# Design review: a nanobody against TusD

The target was bacterial TusD, a DsrE-family component of the TusBCD sulfur relay complex.

Target sequence: MKILVHLTHGPSAPTQADRAFLIAKTAIEEGHQVSMFLAGAAVELMRDENLNQTLGIGETAITLRDSVNSIIEGGGKIVLSKVSCGARGIEEAELEGKKVELGMPNALVKMTVENDRVITYG

Starting nanobody, numbered sequentially along the chain: EVQLLESGGGEVQPGGSLRLSCAASGFTLSGRSSSWYRQAPGKQREWVSVITPKGATNYAESVKGRFTISRDNAKNTLYLQMSSLRAEDTAVYYCTSFNMPYGRGYDYTSYWGQGTLVTVKP

The two are predicted to dock like this:
């Protein structure tokens, strides 16, 4: 199936952020096509300072960067709200090499319509 | 010592077929997820397909029904069978190997091959 994971919690709510990435990885392992849309404070998770931190459960050596890389390598798509990035001063140069996309509000609506199920951590 | 080596690329006419291989050495594929990616000249690298340790598969929409990913655990080799090839399939194809679920003591490093060129004539 096609599953959208919508996340609005940022670094100050690490449990909700961890669960969103854990569920995305789990869905890929079960053979689903997964997209993530990060909005609000969640876009800050893509800053290097947060990517280098461990938010996950289980192996303590696994950074958020490793989770993001695994999702992308498994065919997951990660889109950040461009409006949220602008409001927080996150520039496109800061996202280079992270293999994420930027989207306006119409992207979230389109992704919602195109996916079979939506899970929201908000 | 760890290596993924792609082979099987070449020139093909539209509508033709190719089978790409990706031989792994220094580690075993069977406990990891593996994906194919491709990168056309001047374009960003894009995900093509994934196979999980339990054999679940998924495909980018652009290749569904034309490409088949498989793995031969005895030969430690990943395959991509491509058929009904089109000019837009022209790219360097890369294989990867990664872990998706967290587990103690497992290597979470993502491994990448150097790529094999597929050219579909106009």

Nothing here was measured: the structures were predicted, and every change in binding reflects how a computational model scored them.

## Round 1: D107R

Asp107, in the binder's CDR3, had no stable contact with the target. With arginine there, the design was far superior by the score and became the running best.

Arg107 formed a salt bridge with target Asp66 and lay against it, Ala61 and Ile62. Binder Thr96 gained a hydrogen bond to target Glu73, and binder Tyr108 settled against target Asn69 and Ser70. Reversing a negative charge near an acidic surface probably helped seat the whole loop.

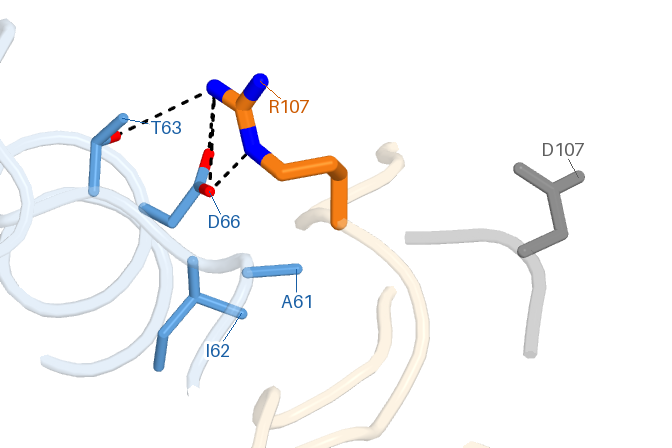
D107R near target Ala61, Ile62 and Asp66, with the old binder overlaid on the new pose, the old side chain gray, the new one orange and target residues blue. Dashes in these pictures mark polar contacts in a single prediction; the text goes by what most predictions agree on, which may be fewer bonds.

## Round 2: A56G, Y102M and Y106E

In CDR2, Ala56 grazed target Glu29, Glu30 and Gly31. In CDR3, Tyr102 rested on target Leu22 and Tyr106 skimmed target Ile62. The triple mutant scored as superior, and all three mutations were carried forward.

Met102 lay against target Lys25 and Glu29, while binder Gly56 and Glu106 stayed peripheral. Target Asp66 gained a hydrogen bond to the backbone of binder Tyr108 but lost its packing with binder Arg107. Flexible methionine may suit the hydrocarbon stems of lysine and glutamate, though its contribution was not isolated.

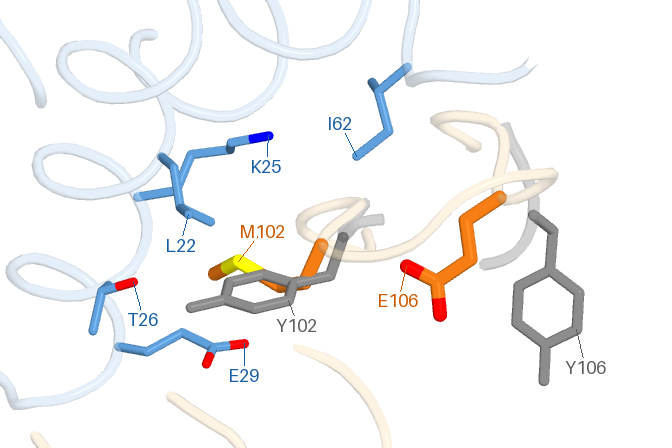
Y102M and Y106E beside target Leu22, Lys25, Glu29 and Ile62.

## Round 3: P101G and M102Y

Binder Pro101 touched target Ile62 and hydrogen-bonded through its backbone to Lys25, while binder Met102 covered target Lys25 and Glu29. By the score, the pair was inferior to the running best and was dropped.

Tyr102 contacted target Leu22, Lys25, Thr26 and Glu29 and bonded to the helix backbone. Gly101 kept the backbone bond but lost Ile62, and binder Thr96 and Tyr108 each lost a hydrogen bond. A looser loop without proline may have outweighed the tyrosine's extra contacts.

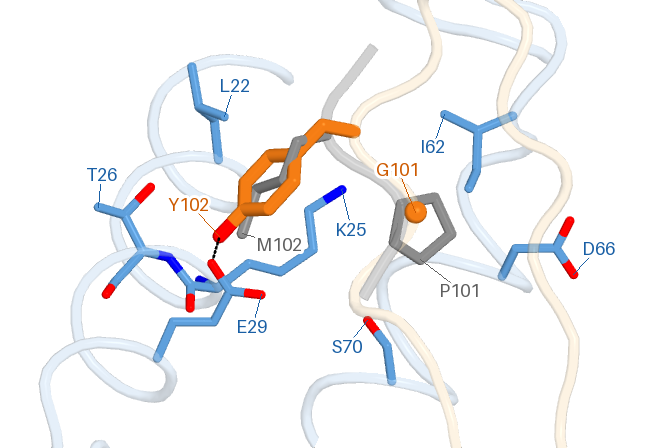
P101G and M102Y with target Leu22, Lys25, Thr26, Glu29 and Ile62.

## Round 4: K54G and M100F

Lys54 in CDR2 only brushed target Glu29, whereas Met100 in CDR3 sat among target Lys25, Ile28, Glu29, Ser70 and Ile71. The variant scored about level with the running best and was not adopted.

Gly54 made no lasting contact. Phe100 kept all of methionine's partners except Ile71, and binder Pro101 picked up target Asp66. This site between helices seemed to accept either hydrophobic side chain.

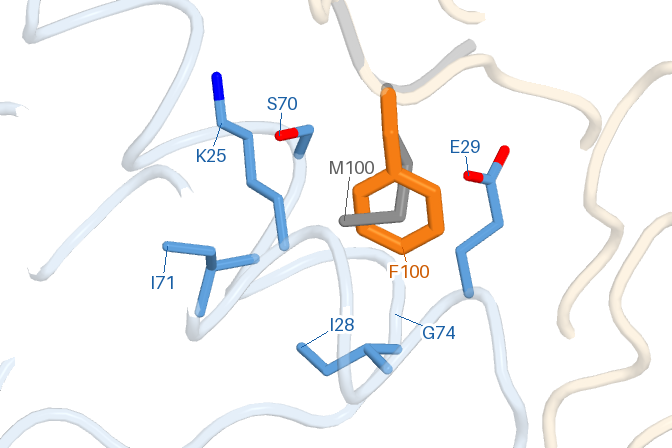
M100F among target Lys25, Ile28, Glu29, Ser70 and Ile71.

## Round 5: F98Y

Phe98 in CDR3 lay across target Ser70, Glu73 and Gly74. Adding a hydroxyl made the design far inferior by the score, so phenylalanine stayed.

Tyr98 bonded to the backbone of Gly74 but left Ser70, and binder Met100 lost target Ile71. A new bond from binder Tyr37 to the Glu73 backbone did not compensate. Accommodating a polar group probably shifted the ring out of a close fit against the helix.

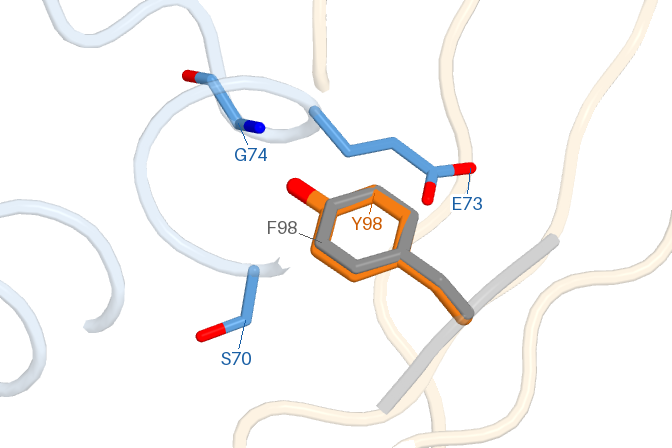
F98Y against target Ser70, Glu73 and Gly74.

## Round 6: T52R

Thr52 in CDR2 touched target Glu29 and hydrogen-bonded to its backbone. The score placed the arginine variant as inferior, and it was set aside.

Arg52 contacted target Glu29 and Gly31, but lost the hydrogen bond and formed no salt bridge. Binder Ser35, Tyr37 and Trp47 also lost contacts with target Glu73 and Gly74, suggesting that the longer side chain disturbed the neighbouring face.

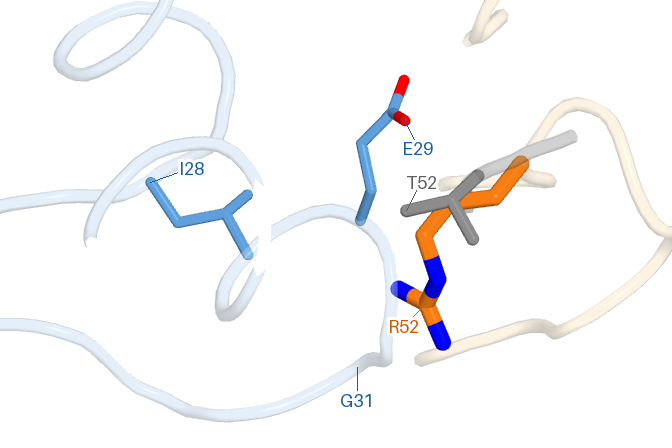
T52R beside target Ile28, Glu29 and Gly31.

## Round 7: G31S and G103S

The binder's Gly31, in CDR1, had no persistent contact, and Gly103 in CDR3 just reached target Ile62. The two serines proved superior by the score and entered the running best.

Ser31 still had no steady partner, and Ser103 only skirted target Glu59, Ala61 and Ile62. The gains were next door: binder Met102 reached target Leu22, and binder Arg104 met target Ile57 and bonded to the backbone of target Gly56. Serine, being less flexible than glycine, may have steadied CDR3.

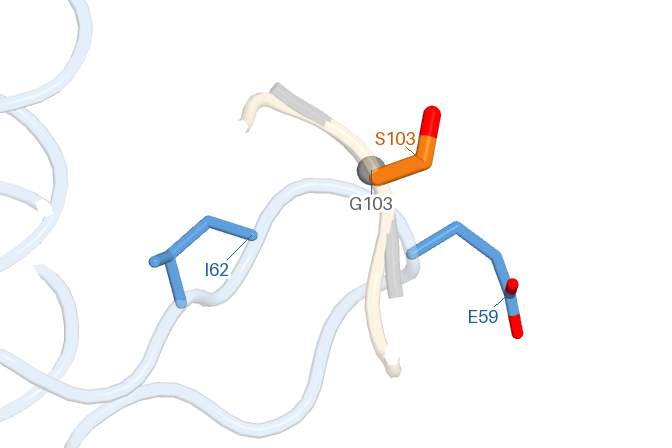
G103S near target Glu59 and Ile62.

## Round 8: S35R and P53Y

Ser35 in CDR1 hydrogen-bonded to the backbone of target Glu73, and Pro53 in CDR2 lightly touched target Glu29. This pair scored as far inferior and was discarded.

Arg35 made a salt bridge with Glu73 and bonded to the target backbone there and at Ile72, while Tyr53 leaned on Glu29. However, binder Trp47 lost target Gly74, and binder Asn58 lost its bonds to target Gly31 and His32. The added bulk probably won local contacts at the expense of the wider fit.

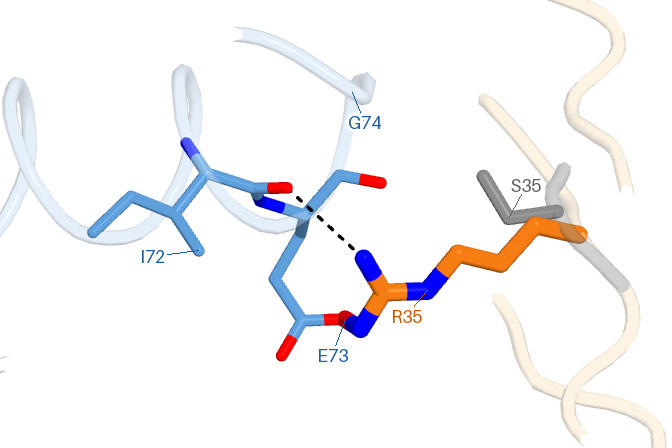
S35R with target Ile72, Glu73 and Gly74.

## Round 9: F98V

Valine replaced the binder's Phe98, whose ring spanned target Ser70, Glu73 and Gly74. The result was far inferior by the score, and the running best stood.

Val98 reached only Glu73. Nearby contacts rearranged, with some gains, but binder Ser35 lost its bond to Glu73 and binder Trp47 left Gly74. Valine was probably too short to cover the flat patch that a glycine leaves on a helix.

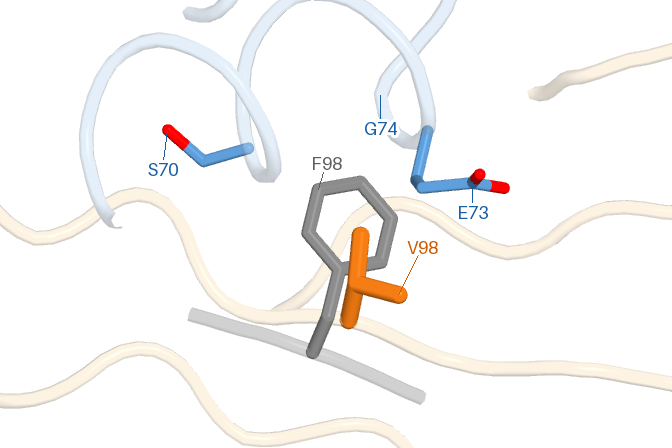
F98V facing target Ser70, Glu73 and Gly74.

## Round 10: T96N, M102Y and R107N

In CDR3, Thr96 bonded to target Glu73, Met102 covered target Leu22, Lys25 and Glu29, and Arg107 paired with target Asp66. Changing all three gave a far inferior score, and none was kept.

Asn96 scarcely reached Glu73, and Asn107 had no stable partner. Tyr102 retained Leu22 and bonded to target Thr26, but left Lys25 and Glu29. Losing the salt bridge probably mattered, given round 1, although the other mutations may have shared the cost.

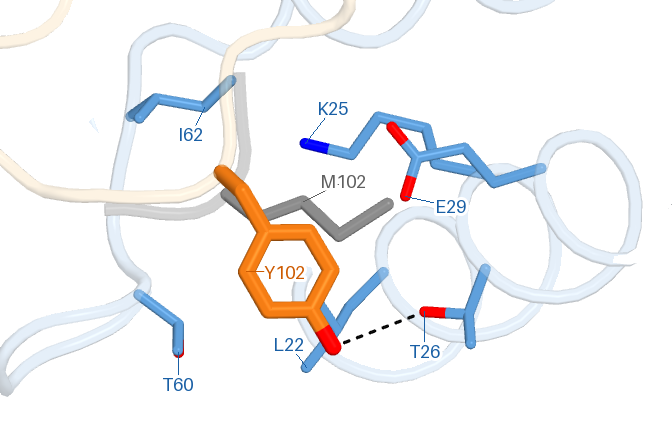
M102Y near target Leu22, Lys25, Thr26 and Glu29.

## Round 11: S35R and T52L

Binder Ser35 and Thr52 hydrogen-bonded to the target backbone at Glu73 and Glu29, respectively. The double mutant was far inferior by the score and went no further.

The binder could not be placed reliably, so no new contacts could be read. Together with rounds 6 and 8, the result suggested that these positions have little room for large side chains.

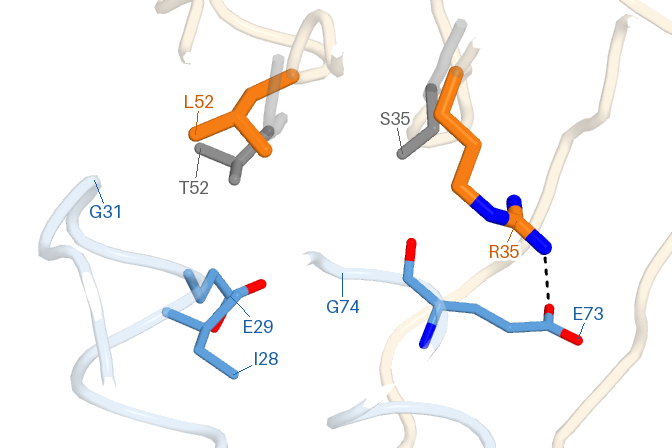
S35R and T52L with target Ile28, Glu29, Gly31, Glu73 and Gly74.

## Round 12: G56E, F98Y and S110I

Binder Gly56 grazed target Gly31, Phe98 lay over target Ser70, Glu73 and Gly74, and Ser110 in CDR3 bonded to that same Glu73. The combination scored as far inferior and was left behind.

Glu56 met target Glu30 and Gly31, bringing like charges together. Tyr98 again lost Ser70 while bonding to the Gly74 backbone, and Ile110 touched Glu73 without a hydrogen bond. F98Y alone had been very costly, so the other two mutations could not be judged.

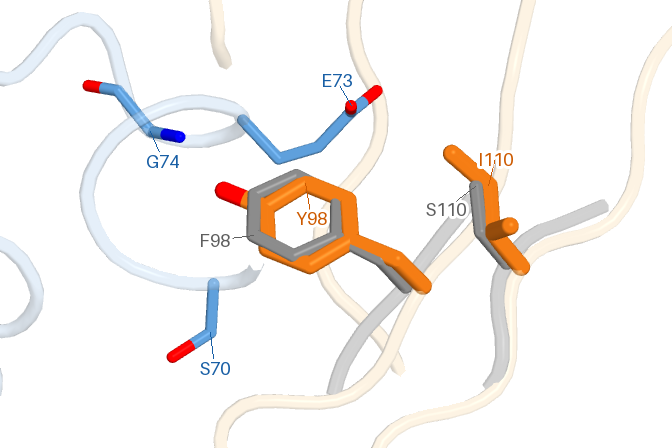
F98Y and S110I around target Ser70, Glu73 and Gly74.

## Round 13: T52K, N58S and M102S

In CDR2, Thr52 bonded to the target backbone at Glu29, and Asn58 did so at Gly31 and His32 while touching Gln33. Binder Met102 rested on target Leu22, Lys25 and Glu29. By the score, the variant was far inferior, and it was not retained.

Lys52 lay against target Ile28 and Glu29 without the backbone bond, and both serines made only glancing contacts. Removing polar anchors and hydrophobic cover together likely explained the drop.

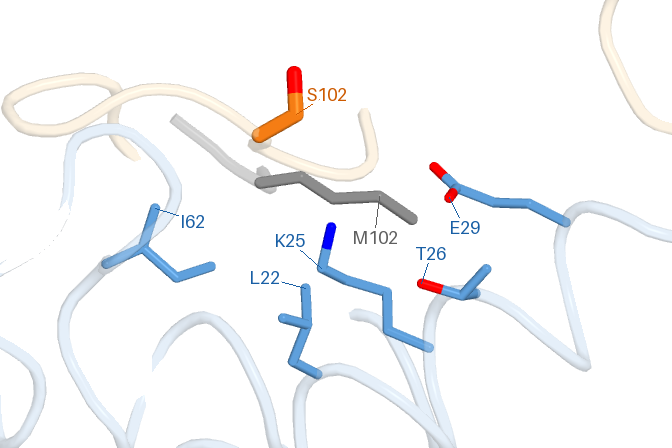
M102S beside target Leu22, Lys25, Glu29 and Ile62.

## Round 14: M102Q and S103G

Binder Met102 spanned target Leu22, Lys25 and Glu29, while its neighbour Ser103 brushed target Glu59, Ala61 and Ile62. The pair came out inferior by the score, leaving the running best unchanged.

Gln102 exchanged that packing for a hydrogen bond to Glu29, and Gly103 only skimmed Ile62. Binder Arg104 lost its hold on target Gly56, Ile57 and Gly58. Both the added polarity and a freer backbone may have contributed.

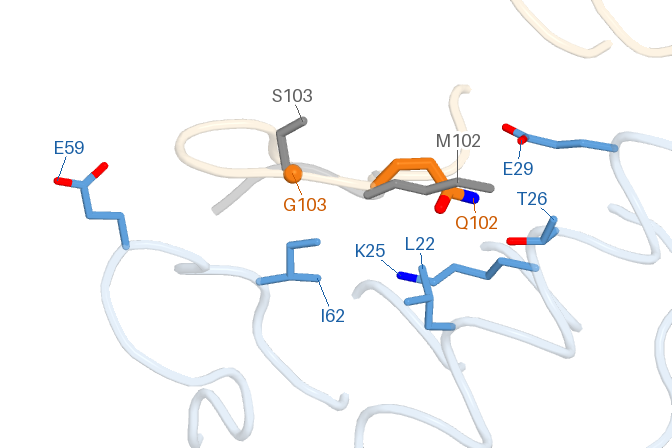
M102Q and S103G with target Leu22, Lys25, Glu29, Glu59 and Ile62.

## Round 15: M100F and P101G

Binder Met100 nestled between the target helices, reaching Ile71, and binder Pro101 touched target Ile62 and bonded to Lys25. The variant was inferior by the score and was dropped.

Phe100 again missed Ile71, and Gly101 lost the Lys25 bond. Binder Lys64, Thr96 and Arg104 each lost a hydrogen bond too. Since M100F had been tolerated in round 4, removing the proline was the likelier cause.

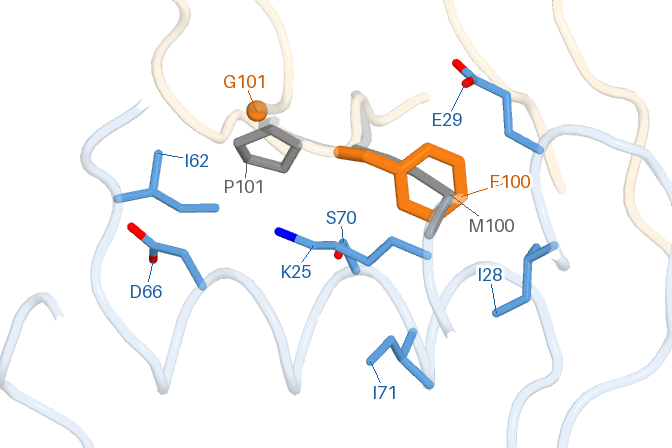
M100F and P101G among target Lys25, Ile28, Ile62, Ser70 and Ile71.

## Round 16: M100F, P101G and S103G

This round altered the binder's Met100 between the target helices, Pro101 on target Lys25 and Ile62, and Ser103 at the fringe of the target loop around Ala61. The score was inferior, and the mutations were not carried forward.

Phe100 and Gly101 behaved as in round 15, and Gly103 had no steady contact. Binder Arg104 gained a salt bridge with target Glu59 but lost target Gly56 and Ile57. The new charge pair apparently could not offset a more flexible loop.

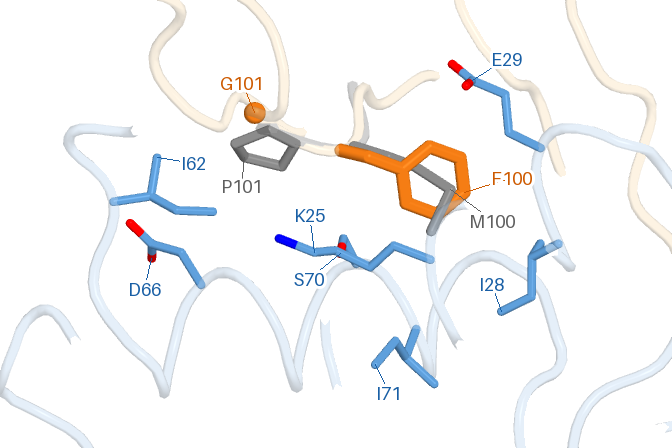
M100F and P101G near target Lys25, Glu29, Ile62, Asp66 and Ile71.

## Round 17: M102Y and S103G

Binder Met102 contacted target Leu22, Lys25 and Glu29, and binder Ser103 lightly met target Glu59, Ala61 and Ile62. Their replacement scored as inferior, so both stayed.

Tyr102 kept methionine's partners and added bonds to the target backbone at Lys25 and Thr26, while Gly103 remained marginal. Yet binder Arg104 again let go of target Gly56, Ile57 and Gly58. The same loss in round 14 pointed to an indirect role for Ser103.

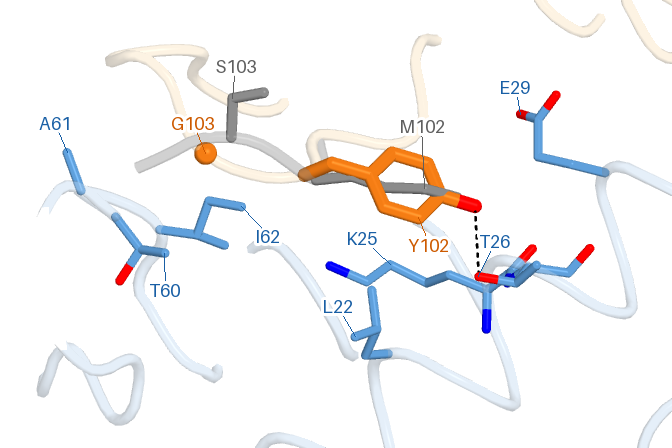
M102Y and S103G beside target Leu22, Lys25, Thr26, Glu29 and Ile62.

## Round 18: P101F, M102Y and S110R

In CDR3, Pro101 engaged target Lys25 and Ile62, Met102 lay on target Leu22, Lys25 and Glu29, and Ser110 bonded to target Glu73. The triple mutant was far inferior by the score and was discarded.

The prediction gave no dependable arrangement of the complex. Three larger side chains may have crowded the interface, but there were no contacts to confirm this.

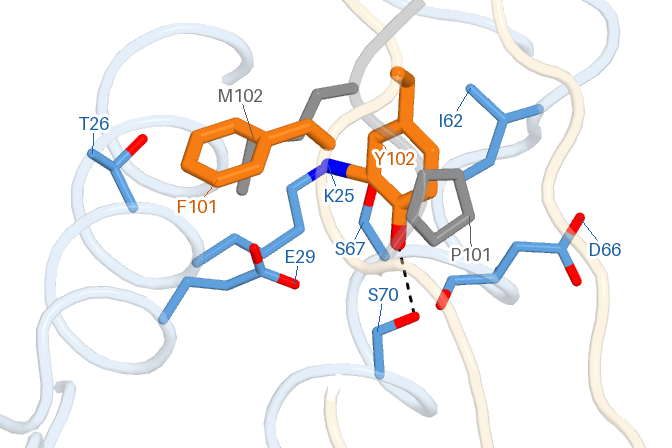
P101F and M102Y with target Lys25, Thr26, Glu29, Ile62 and Asp66.

## The overall best design

The round 7 design ranked highest, with a confidently predicted interface and a score far superior to the start. It carried G31S, A56G, Y102M, G103S, Y106E and D107R.

Final sequence: EVQLLESGGGEVQPGGSLRLSCAASGFTLSSRSSSWYRQAPGKQREWVSVITPKGGTNYAESVKGRFTISRDNAKNTLYLQMSSLRAEDTAVYYCTSFNMPMSRGERYTSYWGQGTLVTVKP

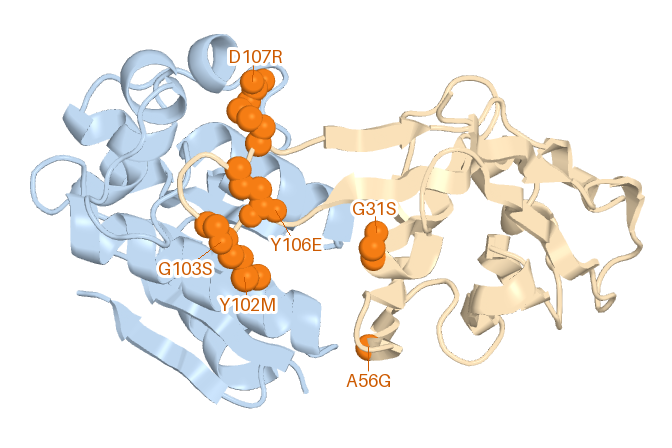
The whole final complex, with the target pale blue, the binder pale orange and side chains that differ from the start as orange spheres.

## What TusD wants from a binder

The predictions favored an interface carried largely by CDR3. The clearest preferences, each isolated by single mutations, were arginine at 107, opposite target Asp66, and phenylalanine at 98, over target Ser70, Glu73 and Gly74. Position 100 suited a large hydrophobic residue between the helices, either methionine or phenylalanine.

Evidence from combined mutations favored proline at 101, methionine at 102 and serine at 103. These probably covered the target helix around Lys25 while positioning binder Arg104 against the target loop from Gly56 to Glu59. The predictions also favored keeping compact hydrogen-bonding residues: binder Ser35, Thr52 and Asn58 against the target backbone, and binder Thr96 and Ser110 against target Glu73. Framework Tyr37 and Trp47 supported that patch but were never varied.

The predictions argued against tyrosine or valine at binder position 98 and arginine at 52. Less directly, they disfavored glycine at 101 or 103, polar replacements at 102, and bulky residues at 35, 52 or 110. An extra hydrogen bond or salt bridge generally did not improve predicted binding when it came with the loss of established contacts elsewhere.